Researcher: The target is secondary thiamine-phosphate synthase enzyme, from bacteria.

Target sequence: MLFLKEFKVQTNSQHNFIDITGPVSQAVAETGIREGSVLVFIPHTTAAVTLNENADPDVMEDIKGIVQKLVPLEGPYRHREGNTAAHMMTSLIGNSQTIPIQRGRLLLGTWQGIYLAEFDGPRERRVVLQLQGEG

Starting binder: ESEYKVEIEYIDDPIEALLEQNGSEDEGEAWLYVDVEDREGAVAKAEYTLRNLAEKYGLSEEDVEAALERFKELLDEAEDPTLFAKIRVKRR

Predicted complex (target, then binder):
């Protein structure tokens, strides 16, 4: 079985981590896949996806601050739109994640969630899911 | 009486709830995605999340325990193998 699904997320600040575990879990349930995987793909150059702790919201707030320190917002950048930092942050985090499906569920650790990482918001962002496996 | 109260809400439609999350400026908010068949892990995650919010917002032990008990009730009532819930901390 192979499915292609998509949903949209409206982000509301320049740098924003949004927990999208719920919609991804719902998409898995809709397919009836029991054993397989889901590819979570962000088809954007200034937004990314990562797995991290979603039990303490301060973890992602701390990560945001660290990423901001690692990638200066200003520099001798040539990109005329002025958002080179957002492109670099996206490249550092990455645009895709693959998550196993087991017993009809995302195989996530107790503390794991799936985050859309916005680096040039507010914007409407697409999240593309490619799901494959067996019922 | 603490300045803040805590509530736990079962989420039936996570896409609809995501739209609310994107437009919300709530003081404290956390999402729980838990495996109903792993009750021990589910309760541990909820308690950890509540304790962190309690430290940040000054929630009473009584409010935390009440919220955790309501979460356990949601687990007992769950019809799906996955429970999706939201914890909200709001001013009284």
């Amino acid at each position: 079985m192979l499915f292609l699904k998509e949903f949209k997320v409206q982000t509301n600040s320049q740098h924003n981590f949004i927990d999208i575990t719920g919609p991804v879990s719902q998409a898995v349930a809709e397919t009836g896949i029991r054993e397989g995987s889901v590819l979570v793909f962000i088809p954007h150059t200034t937004a990314a996806v990562t797995l991290n702790e979603n039990a303490d919201p301060d973890v992602m707030e701390d990560i945001k601050g660290i990423v901001q320190k690692l990638v200066p917002l200003e520099g001798p950048y040539r990109h005329r739109e002025g958002n080179t930092a957002a492109h670099m942050m996206t490249s550092l985090i990455g645009n895709s994640q693959t998550i196993p499906i087991q017993r009809g569920r995302l195989l996530l650790g107790t503390w794991q969630g799936i985050y859309l990482a916005e680096f040039d918001g507010p914007r409407e962002r697409r999240v593309v899911l490619q799901l494959q496996g067996e019922g | 009486e603490s300045e803040y109260k805590v509530e736990i809400e079962y989420i039936d439609d996570p896409i609809e709830a995501l739209l609310e999350q994107n437009g919300s400026e709530d003081e404290g908010e956390a999402w729980l995605y838990v495996d109903v068949e792993d009750r021990e892990g589910a309760v541990a995650k909820a308690e950890y999340t509540l304790r962190n919010l309690a430290e940040k917002y000054g929630l009473s032990e009584e409010d935390v325990e009440a919220a955790l008990e309501r979460f356990k009730e949601l687990l007992d009532e769950a019809e799906d193998p996955t429970l999706f819930a939201k914890i909200r901390v709001k001013r009284r």

Modeller: Every structure and outcome here is computed, not measured.

Researcher: Suppose the binder takes Gly41 to Tyr, Asn52 to Tyr and Pro81 to Trp. What happens to binding?

Modeller: It probably weakens. Gly41 and Asn52 in helix 2 only graze the target, while loop residue Pro81 rests on target Arg105. The aromatics may be too bulky, but the mutant has no reliable pose to show it.

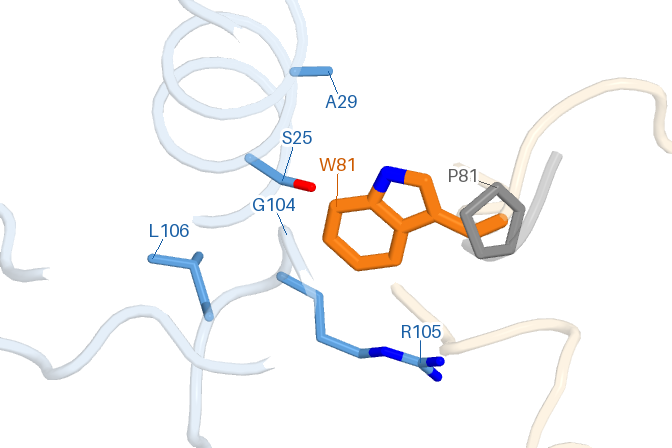
Pro81 to Trp near target Gly104 and Arg105, with the old side chain gray, the new orange and target residues blue. The close-ups each come from a single predicted structure, whose polar contacts are dashed; the discussion ignores those that don't recur across predictions.

Researcher: How does Tyr48 to Asp with Asn52 to His fare against the incumbent, still the starting design?

Modeller: Worse, by prediction. Tyr48 in helix 2 lies against target Ala55, Asp56 and Trp111. The new placement is uncertain, but Asp would replace that ring with a negative charge beside an acid.

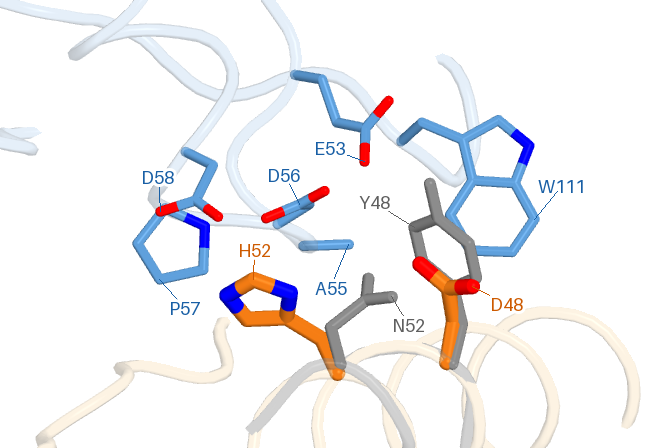
Tyr48 to Asp and Asn52 to His near target Ala55, Asp56 and Trp111.

Researcher: Would one anticipate weaker binding from Tyr48 to Trp with Asn52 to Lys?

Modeller: No, comparable binding is anticipated, so neither is kept. Trp preserves the tyrosine's packing. Lys52 gains a salt bridge to target Asp56 while binder Lys56 loses its bridge to target Asp58, perhaps an even trade.

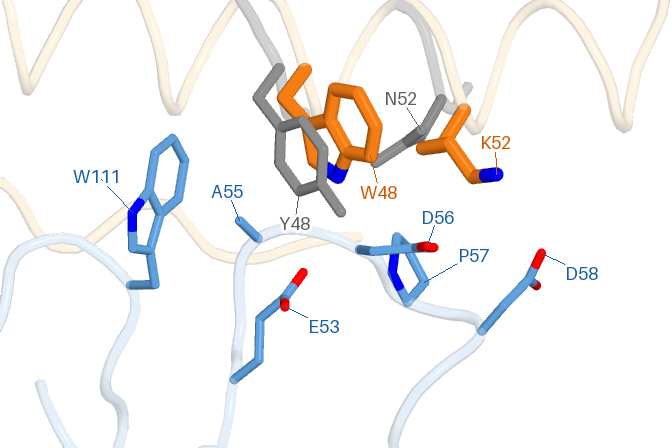
Tyr48 to Trp and Asn52 to Lys near target Asp56, Asp58 and Trp111.

Researcher: Say whether Leu18 to Arg, Asn22 to Glu and Phe84 to Val raise binding.

Modeller: They lower predicted binding, leaving no dependable pose. In helix 1, Leu18 meets target Pro23, and Asn22 hydrogen-bonds to target Gln10 and Asn12. Phe84 in strand 3 covers target Gly22. New charges or reduced packing could be responsible.

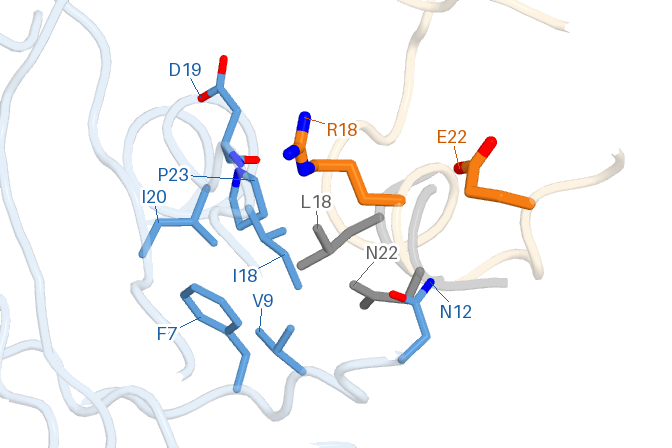
Leu18 to Arg and Asn22 to Glu, overlaid on the earlier pose, near target Asn12 and Pro23.

Researcher: What if we introduce Leu18 to Asp, Asp35 to Tyr, Tyr48 to Met and Lys56 to Phe?

Modeller: Binding probably weakens. The mutant's contacts are uncertain, but it gives up the Tyr48 ring and the charges that pair Asp35, in strand 2, with target Arg105 and Lys56, in helix 2, with target Asp58.

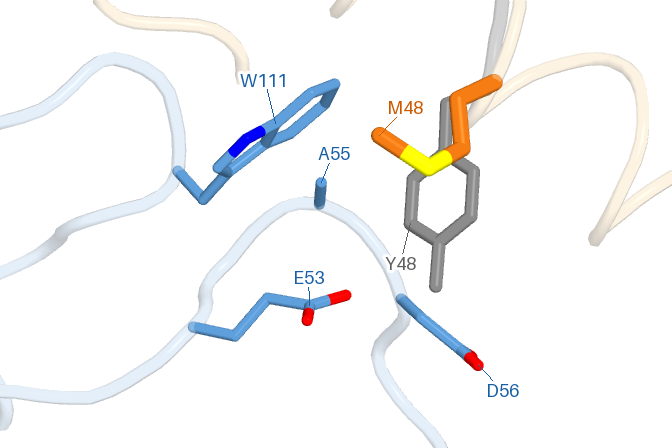
Tyr48 to Met, overlaid on the earlier pose, near target Ala55, Asp56 and Trp111.

Researcher: Briefly, how do Glu37 to Ile, Ala44 to Ser and Lys45 to Met fare?

Modeller: Worse in the prediction, with no trustworthy placement. Lys45 in helix 2 hydrogen-bonds to target Asn54 and the Thr110 backbone, which Met cannot mimic. Ile also forfeits the salt bridge from loop residue Glu37 to target Arg105. Either loss could matter.

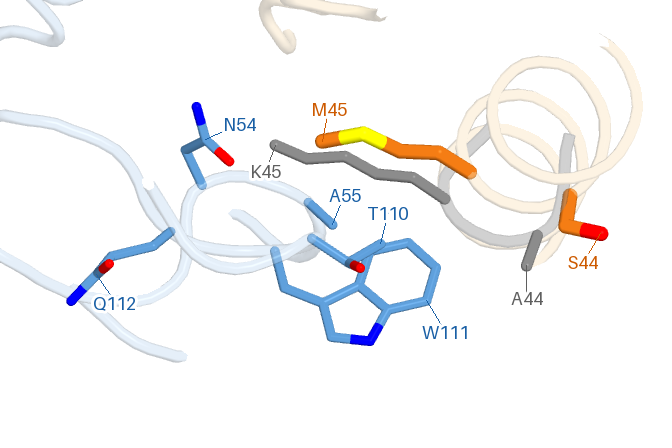
Lys45 to Met and Ala44 to Ser near target Asn54, Thr110 and Trp111.

Researcher: Should Asp13 to Ser with Lys45 to Asn bind less well?

Modeller: Yes, weaker binding is expected. Loop residue Asp13 only brushes target Gln26. Asn45 is polar but may be too short to reach the lysine's partners, though no firm pose confirms this.

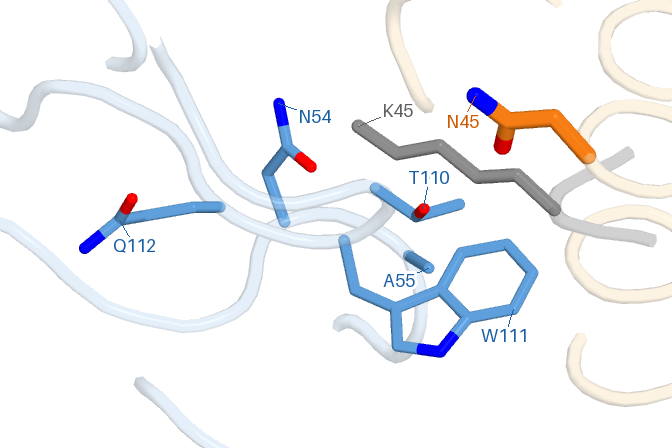
Lys45 to Asn near target Asn54, Thr110 and Trp111.

Researcher: Do Leu19 to Arg and Phe84 to Gln raise binding?

Modeller: They do in the prediction, making this the incumbent. Gln84 still lies against target Gly22, and Arg19 in helix 1 has no steady partner. Binder Thr82 replaces Pro81 against target Arg105. These contacts don't explain the gain.

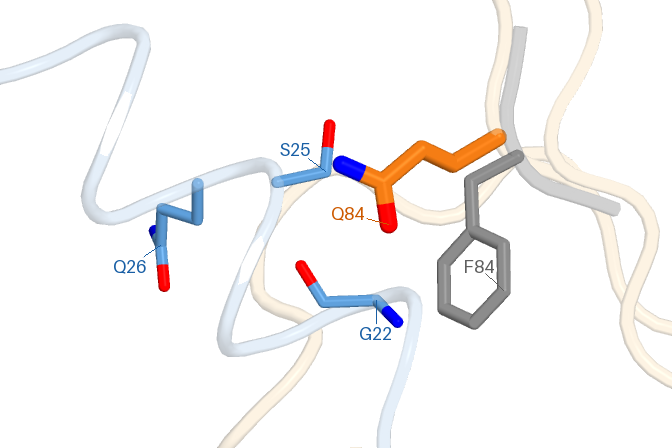
Phe84 to Gln near target Gly22, Ser25 and Gln26.

Researcher: Suppose Ile15 to Gly and Tyr48 to Arg are added. What happens?

Modeller: Binding probably weakens, and the pose becomes uncertain. Gly removes the side chain that meets target Phe7 and Pro23 and may loosen helix 1, while Arg sacrifices the aromatic ring beside target Trp111.

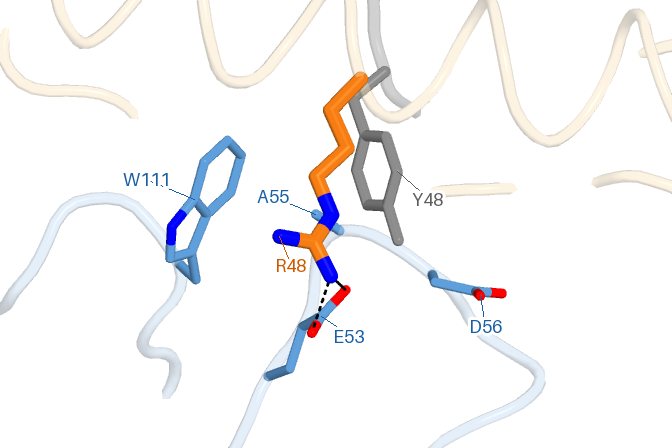
Tyr48 to Arg near target Glu53, Asp56 and Trp111.

Researcher: How does Asp12 to Ala with Asp35 to Glu compare?

Modeller: It is predicted to fare about equally, so the incumbent stays. Loop position 12 has no steady contact. Glu35 still touches target Arg105 but loses the salt bridges to it and Arg103, suggesting those are dispensable.

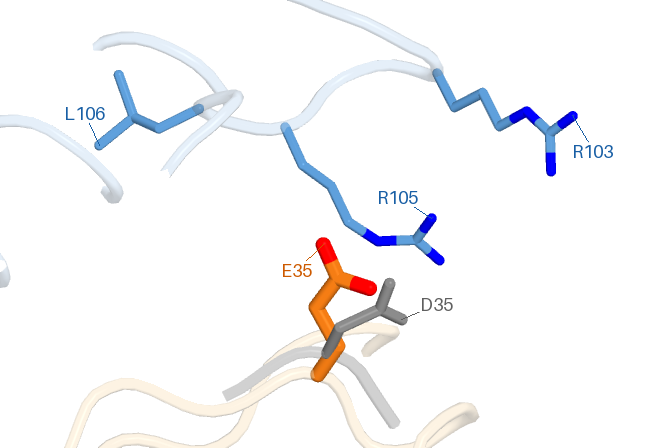
Asp35 to Glu near target Arg103 and Arg105.

Researcher: Would you expect Pro14 to Ala with Thr49 to Leu to weaken binding?

Modeller: No, similar binding is expected, and neither is kept. Ala14 in helix 1 retains packing against target Gly22, Pro23 and Gln26, and its backbone hydrogen-bonds to the last. Leu49 in helix 2 trades a hydrogen bond to the target's Ala55 backbone for packing there.

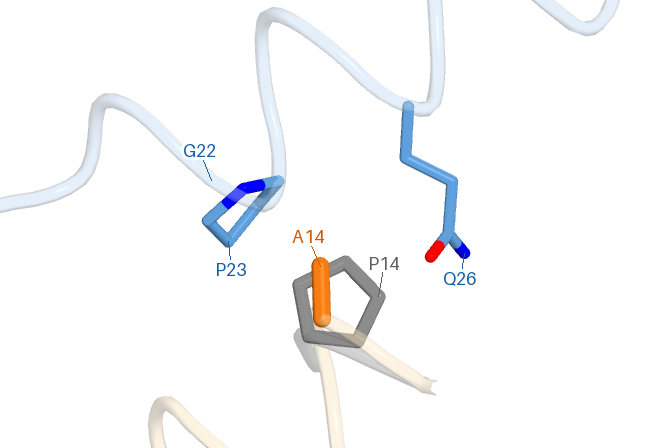
Pro14 to Ala near target Gly22, Pro23 and Gln26.

Researcher: Say whether Gly23 to Glu, Ala30 to Val and Tyr33 to Gln raise binding.

Modeller: They do, as modelled, and all carry forward. In strand 2, Val30 reaches target Pro57. Gln33 gives up target Ser25, Leu106 and Leu108, keeps Thr21, meets Gly22 and hydrogen-bonds to Asn54. Binder Tyr48 also gains a hydrogen bond to target Glu53, while Glu23 in helix 1 has no steady contact. Both new packing and polar pairing may contribute.

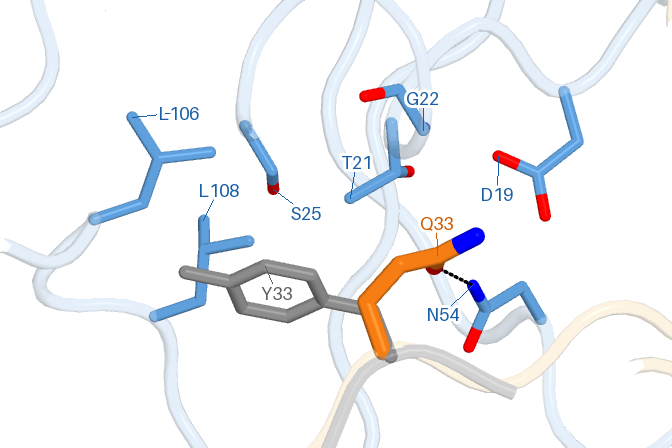
Tyr33 to Gln near target Thr21, Gly22 and Asn54.

Researcher: What would Gln33 to Met with Asp38 to Ala do?

Modeller: It would probably weaken binding. Met33 keeps target Thr21 but loses Gly22 and the Asn54 hydrogen bond. That suggests the amide matters, although loop residue 38 also loses its faint contact with target Thr110.

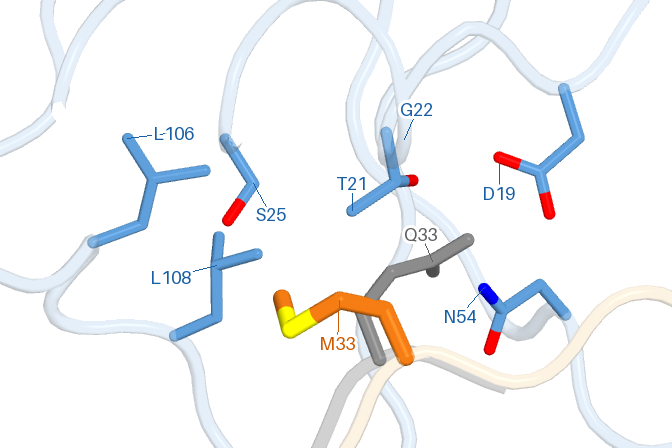
Gln33 to Met near target Thr21, Gly22 and Asn54.

Researcher: How do Pro14 to Lys and Lys45 to Tyr fare?

Modeller: Far worse, by prediction, with no reliable pose. A rigid ring may not fit where Lys45 reaches target Asn54 and Thr110, and a long, charged Lys14 may suit target Pro23 poorly.

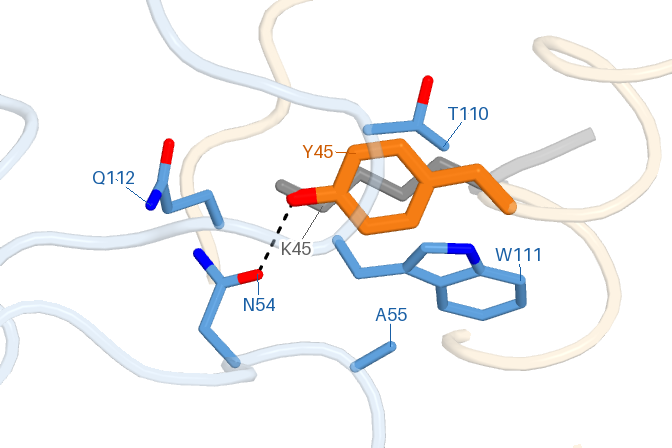
Lys45 to Tyr near target Asn54, Thr110 and Trp111.

Researcher: Would one anticipate weaker binding from Leu18 to Tyr with Lys56 to Asn?

Modeller: Yes, far weaker binding is anticipated. Tyr18 could crowd target Pro23, and neutral Asn56 cannot form a salt bridge with target Asp58. The pose is too uncertain to check.

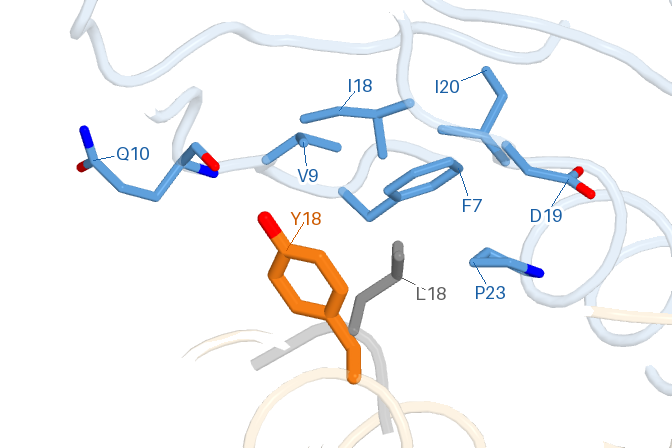
Leu18 to Tyr, overlaid on the earlier pose, near target Val9, Ile18 and Pro23.

Researcher: Do Asn22 to Ala and Trp31 to Asn raise binding?

Modeller: They do, by a large predicted margin, giving a new incumbent. Asn22 has no steady contact by now, and Ala22 only skims target Gln10 and Asn12. Position 31 in strand 2 grazes target Asp19 and Asn54 either way. Binder Leu18 gains packing on target Ile18, and binder Tyr48 on target Asp56. Smaller side chains may allow closer seating, but the contacts hardly explain so large a gain.

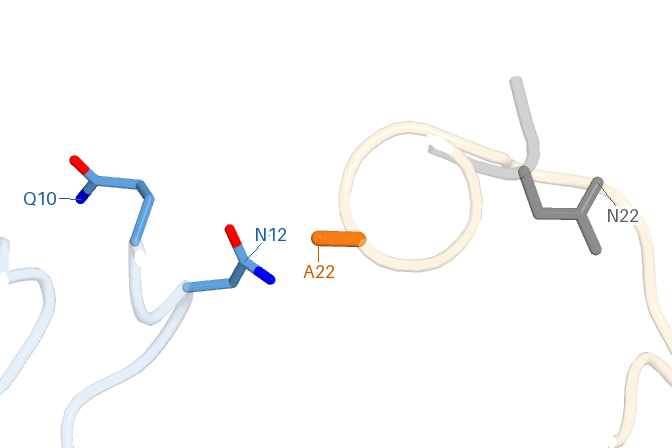
Asn22 to Ala near target Gln10 and Asn12, with the old binder overlaid on the new pose.

Researcher: Suppose we add Leu18 to Ala, Glu25 to Lys, Gly41 to Ala and Ala85 to Val. What happens?

Modeller: Binding likely improves, and all are kept. Position 18 shifts from target Val9 and Ile18 to Pro23, and Ala41's methyl meets target Thr110. Binder Arg19 now hydrogen-bonds to the target's Lys8 backbone, and binder Ala22 meets target Ile18. Lys25 in a loop and Val85 in strand 3 have no steady contacts. No single mutation can be credited.

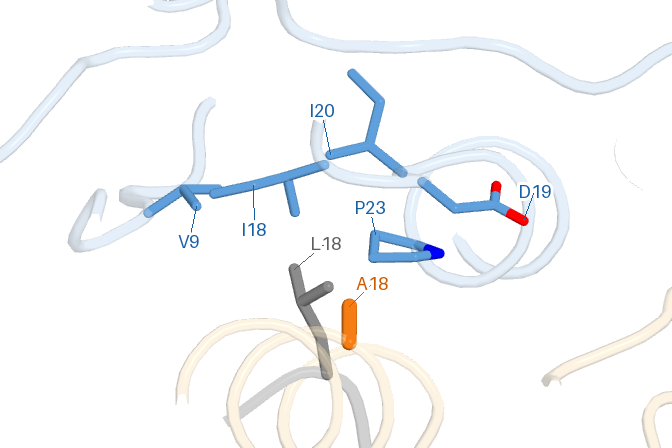
Leu18 to Ala near target Val9, Ile18 and Pro23.

Researcher: Which design is best overall?

Modeller: That last mutant, predicted to bind far better than the start: ESEYKVEIEYIDDPIEAAREQAESKDEGEVNLQVDVEDREAAVAKAEYTLRNLAEKYGLSEEDVEAALERFKELLDEAEDPTLQVKIRVKRR

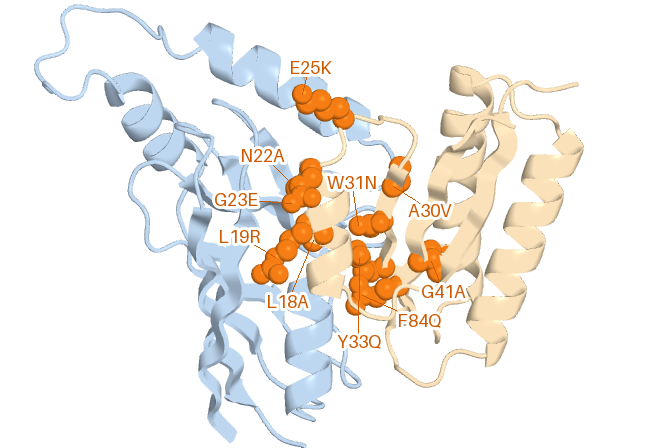
The final complex, with the target pale blue, the binder pale orange and side chains changed from the start as orange spheres.

Researcher: What does this target want from a binder?

Modeller: In helix 2, the predictions favor Lys45 reaching target Asn54 and Thr110, an aromatic at 48 against target Ala55, Asp56 and Trp111, and a lysine near target Asp56 or Asp58. On the strands, they favor Val30 against target Pro57, Gln33 bonding to target Asn54, and Gln84 to the target's Gly22 backbone. Compact side chains appear to suit binder positions 14, 18, 22, 31 and 41.

They disfavor replacing Lys45, losing the ring at 48 or the amide at 33, and putting charged or aromatic residues at 18. Since the mutations all come in groups, each preference remains an inference.